The binder, a nanobody, covers a patch of the bacterial growth inhibitor PemK where a proline-containing loop and the strand that follows it lie beside a helix bearing acidic side chains.

Target sequence: MEHLHQGDILKIDKIVHPVLVASKDFFNSSGEIIGCPIIINSKPGPLHIWMSTENTKGYIHCEKLALLDLSIRGYKKTDSLPISEMINVSDAIQGIFEYI

Starting nanobody: QVKLEESGGGLVQAGRSLRLSCAASEHLFSFIQMGWFRQAPGKERESVAVIGRSGSSTSYADSVKGRFTISRDNAKKTLYLQMNSLKPEDTAVYYCAANHRKHALRWSWGQGTQVTVSS

A model of the two together, with the target as the first chain:
């Protein structure tokens, strides 16, 4: 069983856009992940973070969080987001849930 | 409070260049991303270019690719837009925008600087 790491970029069966694994490795060990879609033809926004890796580019939609059970879906790791960029995603997601 | 101040706009002939500057009130690492947007009369504000915190992750509108370059100078707390080969359709008010890490749900905006490109 392959381990799913924070920052992995996946192509998941029946899901049109690549998915960034936003959840941490410990959370992912169950076979479930929380991910954000990467959408190339969308507009910039405060929660839409542009990224470009070797195989993938587009806007990470940090507000479109989804719990995905990868024990029942086919998937393939296609790329990885560096930690320096993952920090931006984490900051944006935390901004959705911060206390006032 | 985040403050962004644009400068460098003006009237310029088509084919020529301008460089816009945006001075920020705090260190640029406070922002998840920064960008330039523009709004022409009667049109919606549109993204021109966006740069991430690391400075290496950039995106451009198709209409400006190869002509415009976004960059940042952390020491001067300044965002730049180098606009080459200007066209009349680039005429707009240009706005600096930044997404502060502690207010991630919104852009902070400058007041804008007018760029007018004559034929």
């Amino acid at each position: 069983m392959e381990h799913l790491h924070q920052g992995d970029i996946l192509k998941i069966d029946k899901i049109v856009h690549p998915v960034l694994v936003a959840s941490k490795d410990f959370f992912n060990s169950s076979g479930e992940i929380i991910g954000c879609p990467i959408i190339i033809n969308s507009k910039p926004g405060p929660l839409h973070i542009w990224m470009s890796t070797e195989n993938t580019k587009g806007y990470i939609h940090c507000e479109k969080l989804a719990l995905l059970d990868l024990s029942i879906r086919g998937y393939k790791k296609t790329d990885s987001l560096p930690i320096s960029e993952m920090i931006n995603v984490s900051d944006a997601i935390q901004g959705i849930f911060e206390y006032i | 409070q985040v403050k962004l101040e644009e400068s460098g706009g003006g009237l310029v002939q088509a084919g020529r260049s301008l460089r816009l500057s945006c001075a920020a009130s705090e260190h640029l690492f406070s922002f998840i991303q920064m960008g330039w947007f523009r709004q022409a009369p009667g049109k919606e504000r549109e993204s021109v270019a966006v740069i991430g915190r690391s400075g290496s992750s950039t995106s451009y509108a198709d209409s400006v690719k190869g002509r415009f370059t976004i960059s940042r100078d952390n020491a001067k707390k300044t965002l730049y837009l180098q606009m080459n080969s200007l066209k009349p359709e680039d005429t707009a008010v240009y706005y600096c925008a930044a997404n502060h890490r502690k207010h991630a749900l919104r852009w902070s905006w400058g007041q804008g600087t007018q760029v007018t490109v004559s034929s």

Every structure here is predicted, and each outcome is computed from the modelled interface, not measured. Residues are numbered sequentially along each chain, without an antibody numbering scheme. Each mutant is made from the current lead, initially the starting nanobody, and compared with it.

## Mutant 1

I32L in CDR1 and R101V in CDR3 lower predicted affinity. In the current lead, binder Ile32 rests against target Ile49, Asn88, Asp91 and Ala92, while binder Arg101 forms a salt bridge with that same aspartate. The mutant cannot be placed reliably. Valine removes the charge and leucine branches differently, so either could be responsible.

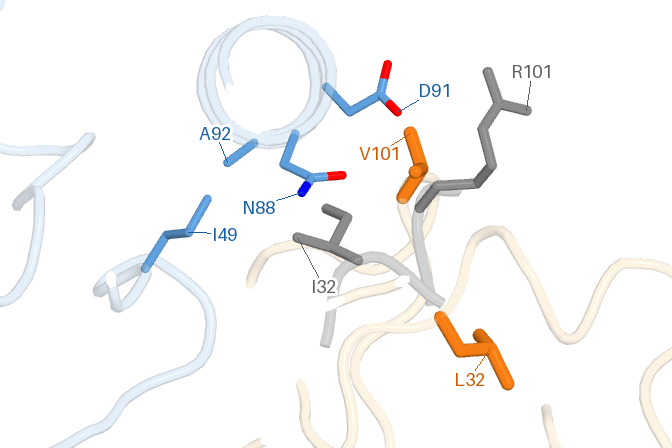
I32L and R101V near target Ile49, Asn88, Asp91 and Ala92, with old side chains gray, new ones orange and target residues blue. Each close-up shows one of several predicted models, with close polar atoms joined by dashes; the discussion ignores those that don't recur across predictions.

## Mutant 2

With I32N, L105K and R106K, predicted affinity is lower. Binder Leu105 in CDR3 normally lies on target Leu47, Gly95 and Ile96, whereas Arg106 only grazes the target. No dependable pose emerges, plausibly because two hydrophobic contact residues become polar.

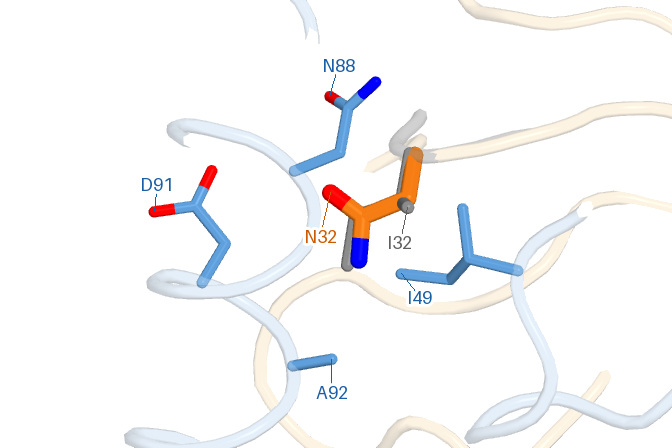
I32N beside target Ile49, Asn88, Asp91 and Ala92.

## Mutant 3

S54A, N99A and W107V leave predicted affinity about the same, and the current lead stays. Ala54 in CDR2 gives up a hydrogen bond to target Glu85. In CDR3, position 99 shifts from target Pro46 to Leu47, and Val107 keeps target Pro46 but loses Gly45. The binder sits differently, which may offset these losses.

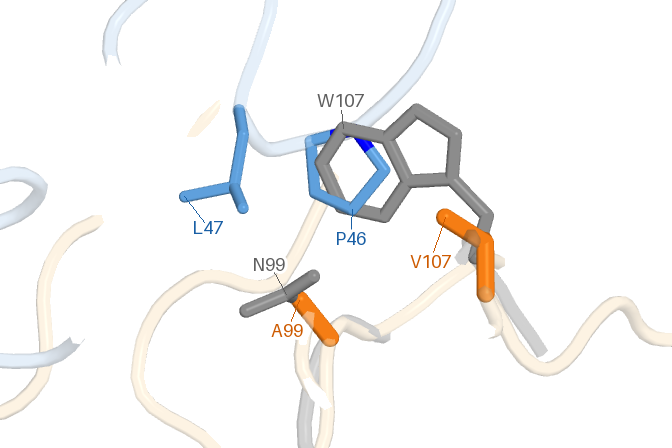
W107V and N99A with target Pro46 and Leu47.

## Mutant 4

F29S, G52N and S57A give higher predicted affinity, and all three enter the current lead. In CDR2, Asn52 hydrogen-bonds to target Glu85, where glycine made no stable contact. Ala57 trades serine's hydrogen bond to the target's Trp50 backbone for packing against Met51. Position 29 in CDR1 has no lasting contact either way, so the CDR2 pair is the likelier cause.

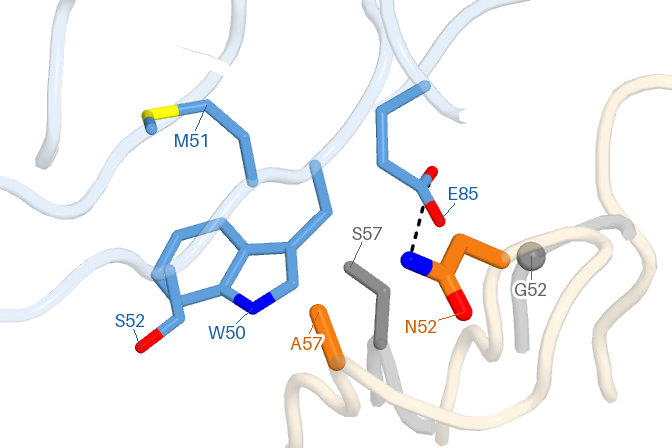
S57A and G52N with target Trp50, Met51, Ser52 and Glu85.

## Mutant 5

The CDR3 replacements K102R and A104V lower predicted affinity. Either residue at 102 merely brushes target Glu98. Val104 turns alanine's light touch into packing against target Leu47, Ala92 and Gly95. However, binder Arg101 stops packing against target Asp91, and binder Leu105 leaves Gly95 and Ile96, suggesting that the added bulk displaces its neighbours.

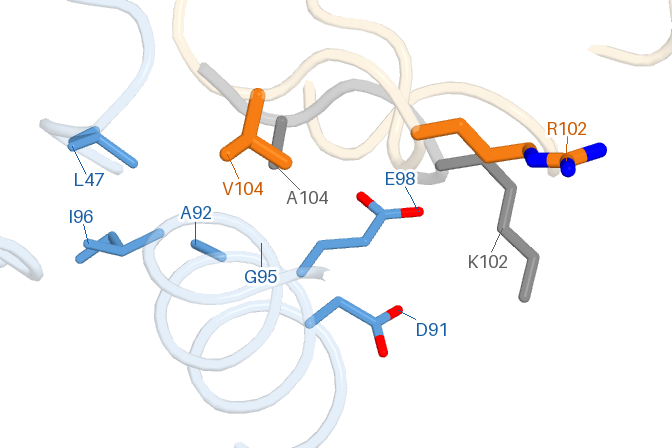
A104V and K102R near target Leu47, Ala92, Gly95 and Glu98.

## Mutant 6

After Q33I and S59Y, predicted affinity is far lower. Gln33 in CDR1 ordinarily hydrogen-bonds to the target backbone at Gly45 and Pro46, and Ser59 in CDR2 lies against target Trp50 while bonding to target Tyr59. The new pose is uncertain, but isoleucine's side chain cannot hydrogen-bond, and tyrosine may be too large.

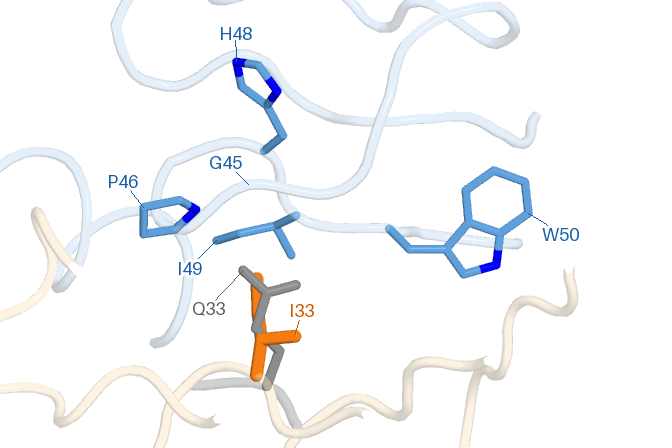
Q33I beside target Gly45, Pro46 and His48.

## Mutant 7

Combining A57S with L105G makes predicted affinity much lower. Binder Ala57 had met target Met51, and binder Leu105 had covered Leu47, Gly95 and Ile96. The mutant has no trustworthy placement. Serine at 57 was compatible with the starting pose, so suspicion falls on glycine, which removes a hydrophobic side chain and may loosen CDR3.

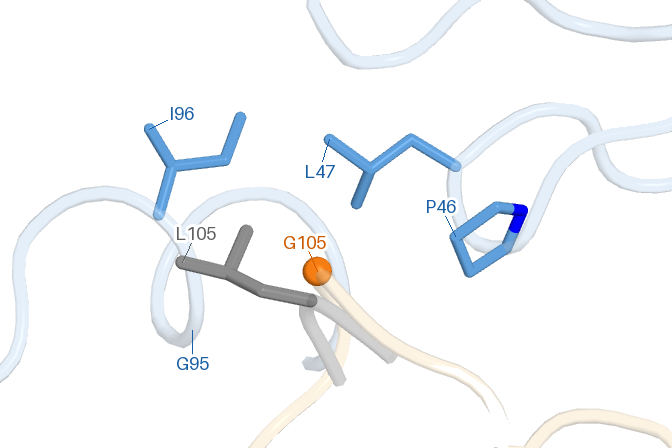
L105G with target Pro46, Leu47, Gly95 and Ile96.

## Mutant 8

T58Q and L105R bring lower predicted affinity. Position 58 in CDR2 keeps its hydrogen bond to target Trp50, as a backbone bond can whatever the side chain. Arg105 retains target Gly95 but loses Leu47 and Ile96, so a charged group probably suits this nonpolar patch poorly.

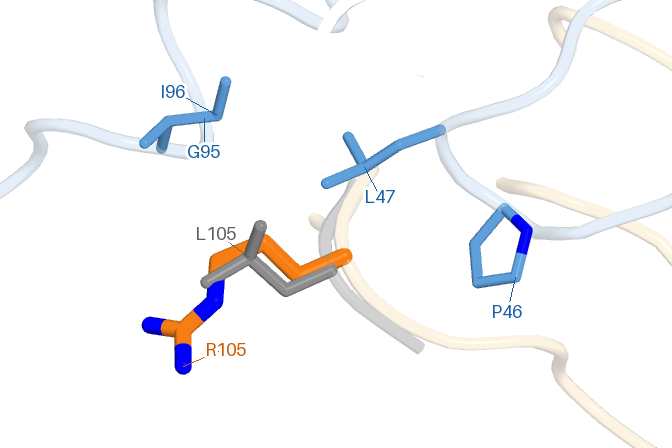
L105R near target Leu47, Gly95 and Ile96.

## Mutant 9

For Q33I with R106E, predicted affinity is far lower. Binder Gln33 again loses the amide that bonded to the target backbone, while Arg106 had only skimmed target Pro46. Although no reliable pose is available, two large drops sharing Q33I point toward that replacement.

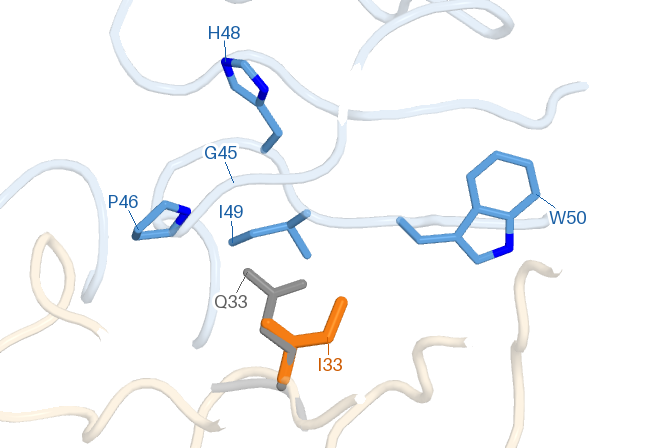
Q33I near target Gly45, Pro46, His48 and Trp50.

## Mutant 10

I32Y and L105P sharply lower predicted affinity. Both original residues reach from the target helix across to Ile49 or Leu47. Tyrosine may crowd the space around target Asn88 and Ala92, and proline may distort CDR3, but the mutant's placement is too uncertain to tell.

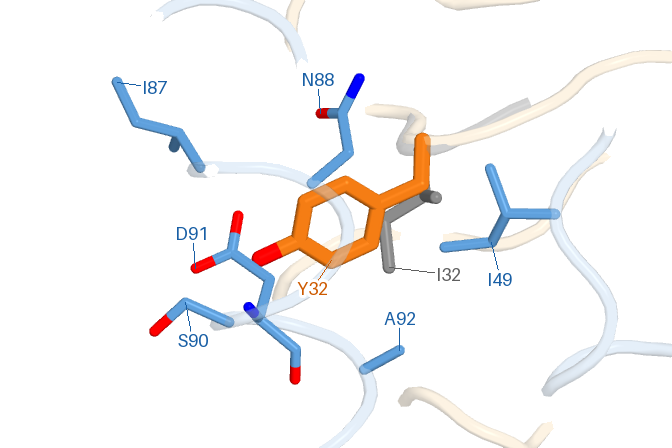
I32Y among target Ile49, Asn88, Asp91 and Ala92.

## Mutant 11

With A57V, R101W and L105F, predicted affinity comes out lower. Tryptophan cannot reproduce Arg101's salt bridge to target Asp91, and the other replacements enlarge side chains already touching target Met51 and the Leu47 patch. Without a credible pose, lost charge and crowding cannot be told apart.

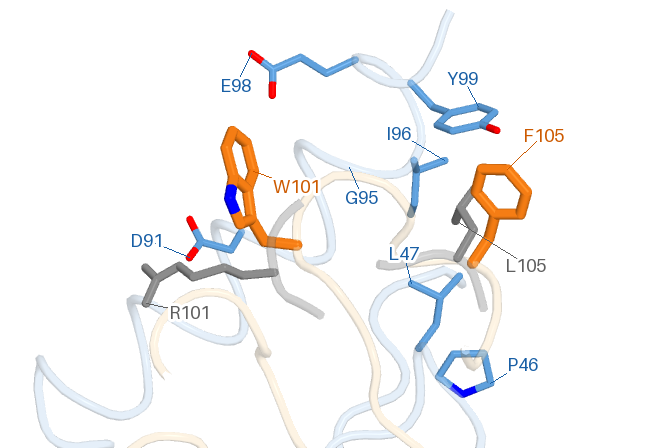
L105F and R101W with target Leu47, Asp91, Gly95 and Ile96.

## Mutant 12

S59N and R106E yield higher predicted affinity, making this the current lead. Like serine, binder Asn59 lies against target Trp50 and hydrogen-bonds to target Tyr59, and position 106 still just grazes target Pro46. These contacts do not explain the gain. Glu106 is tolerated here, which further implicates Q33I in mutant 9.

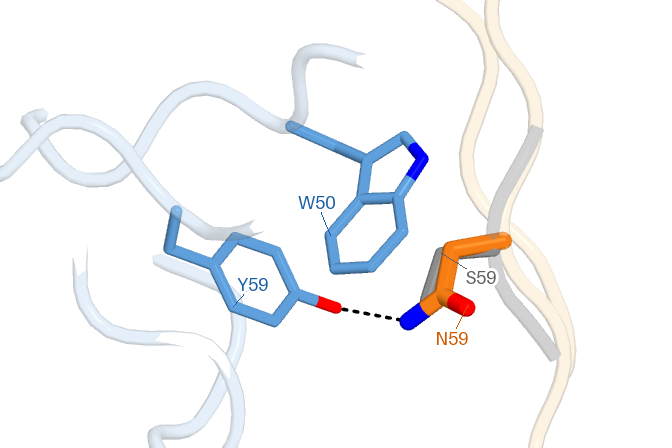
S59N beside target Trp50 and Tyr59.

## Mutant 13

S56D and N99S leave predicted affinity essentially unchanged and are not kept. In CDR2, Asp56 swaps a hydrogen bond to target Glu85 for a nearby like charge, while Ser99 stays on target Pro46. Binder Ala57 loses target Met51, and binder Gln33 moves a hydrogen bond from the Pro46 backbone to that of His48. Why the apparent repulsion costs so little is unclear.

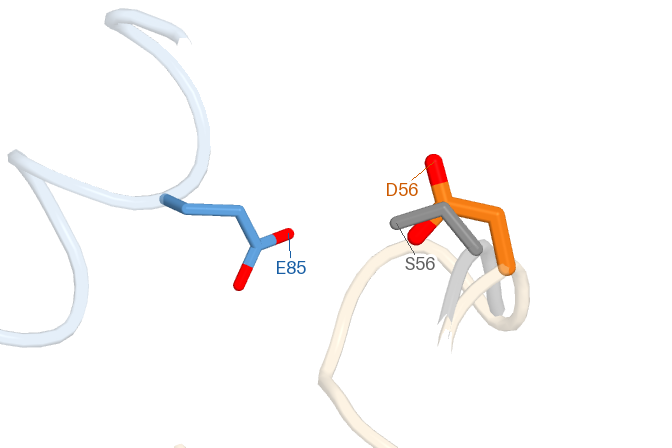
S56D next to target Glu85.

## Mutant 14

With N99V and A104V, predicted affinity is higher, and both join the current lead. Val99 keeps the contact with target Pro46, now through a nonpolar side chain. Val104 settles onto target Leu47, Gly95 and Ile96, where alanine made only glancing contact with the surface.

Binder Ile32 gains a backbone hydrogen bond to target Asn88, and Gln33 adds a bond to the target's His48 backbone. Meanwhile binder Ile32 and Arg101 stop packing against target Asp91, and Leu105 leaves target Gly95. Since A104V also appears in mutant 5, its value may depend on the accompanying residues.

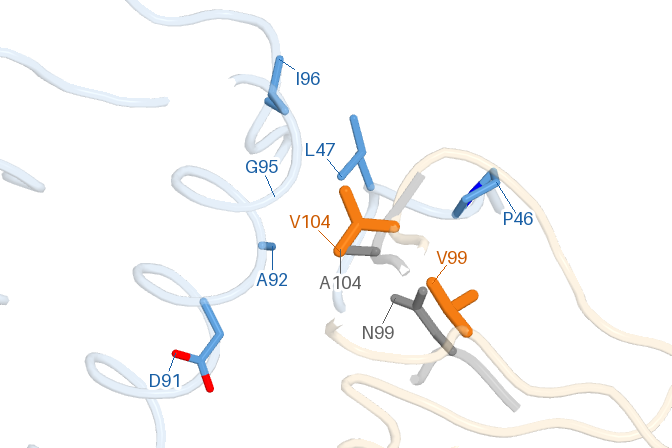
A104V and N99V with target Pro46, Leu47, Gly95 and Ile96.

## Mutant 15

S54T and L105F hold predicted affinity about level, so the current lead stands. Phe105 packs against target Leu47 and Ile96, whereas leucine now hardly reaches the surface. Thr54 exchanges its hydrogen bond to target Glu85 for contact with Ser84, and binder Asn52 also lets go of Glu85. Gains and losses may cancel.

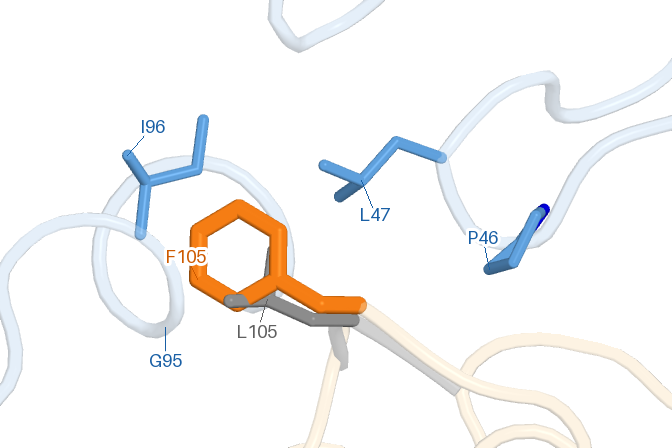
L105F beside target Pro46, Leu47, Gly95 and Ile96.

## Mutant 16

N52G, A57S and N59S, which restore three starting CDR2 residues, lower predicted affinity. Gly52 loses the hydrogen bond to target Glu85, Ser57 only brushes target Trp50 and Met51 where alanine packed, and Ser59 keeps Trp50 but loses the bond to target Tyr59. This supports the lead's three residues as a group, without singling one out.

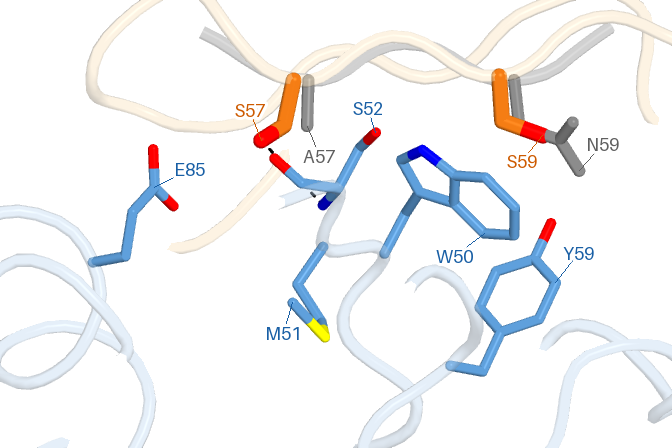
A57S and N59S with target Trp50, Met51, Tyr59 and Glu85.

## What the predictions favor

The best design is mutant 14, whose predicted affinity is far higher than the starting nanobody's and whose interface is modelled with confidence. It carries F29S, G52N, S57A, S59N, N99V, A104V and R106E.

Final sequence: QVKLEESGGGLVQAGRSLRLSCAASEHLSSFIQMGWFRQAPGKERESVAVINRSGSATNYADSVKGRFTISRDNAKKTLYLQMNSLKPEDTAVYYCAAVHRKHVLEWSWGQGTQVTVSS

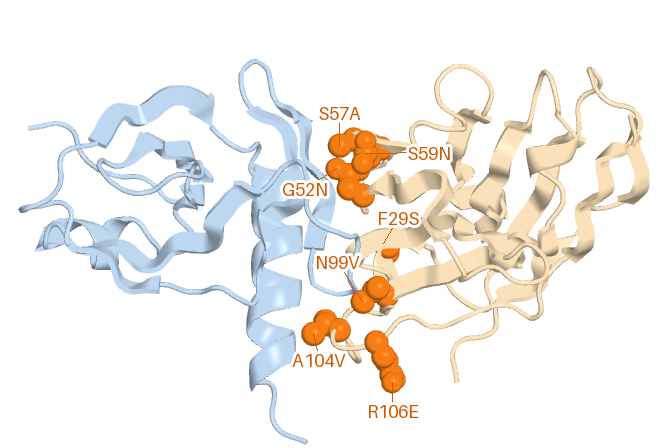
The final complex, with the target pale blue, the binder pale orange and side chains that differ from the start as orange spheres.

Because replacements always come in groups, preferences at single positions are inferences. Along the target's Gly45 to His48 stretch, the predictions favor binder Gln33 for bonding to the backbone, with Val99 and Trp107 against Pro46, though those two tolerate change. On the target strand, they favor a small Ala57 against Trp50 and Met51, a backbone bond from binder position 58, and a compact, polar Asn59.

On the helix, target Glu85 receives hydrogen bonds from binder Asn52, Ser54 and Ser56, none of which appears indispensable alone. Binder Arg53 and Lys102 supply positive partners for target Asp91 and Glu98. Medium-sized hydrophobic side chains suit the rest: binder Ile32 at target Ala92, and binder Val104 at target Leu47, Gly95 and Ile96, with a nonpolar neighbour at 105. The predictions argue against removing the Gln33 amide, replacing Ile32 or Arg101, or putting a positive charge, glycine or proline at binder position 105.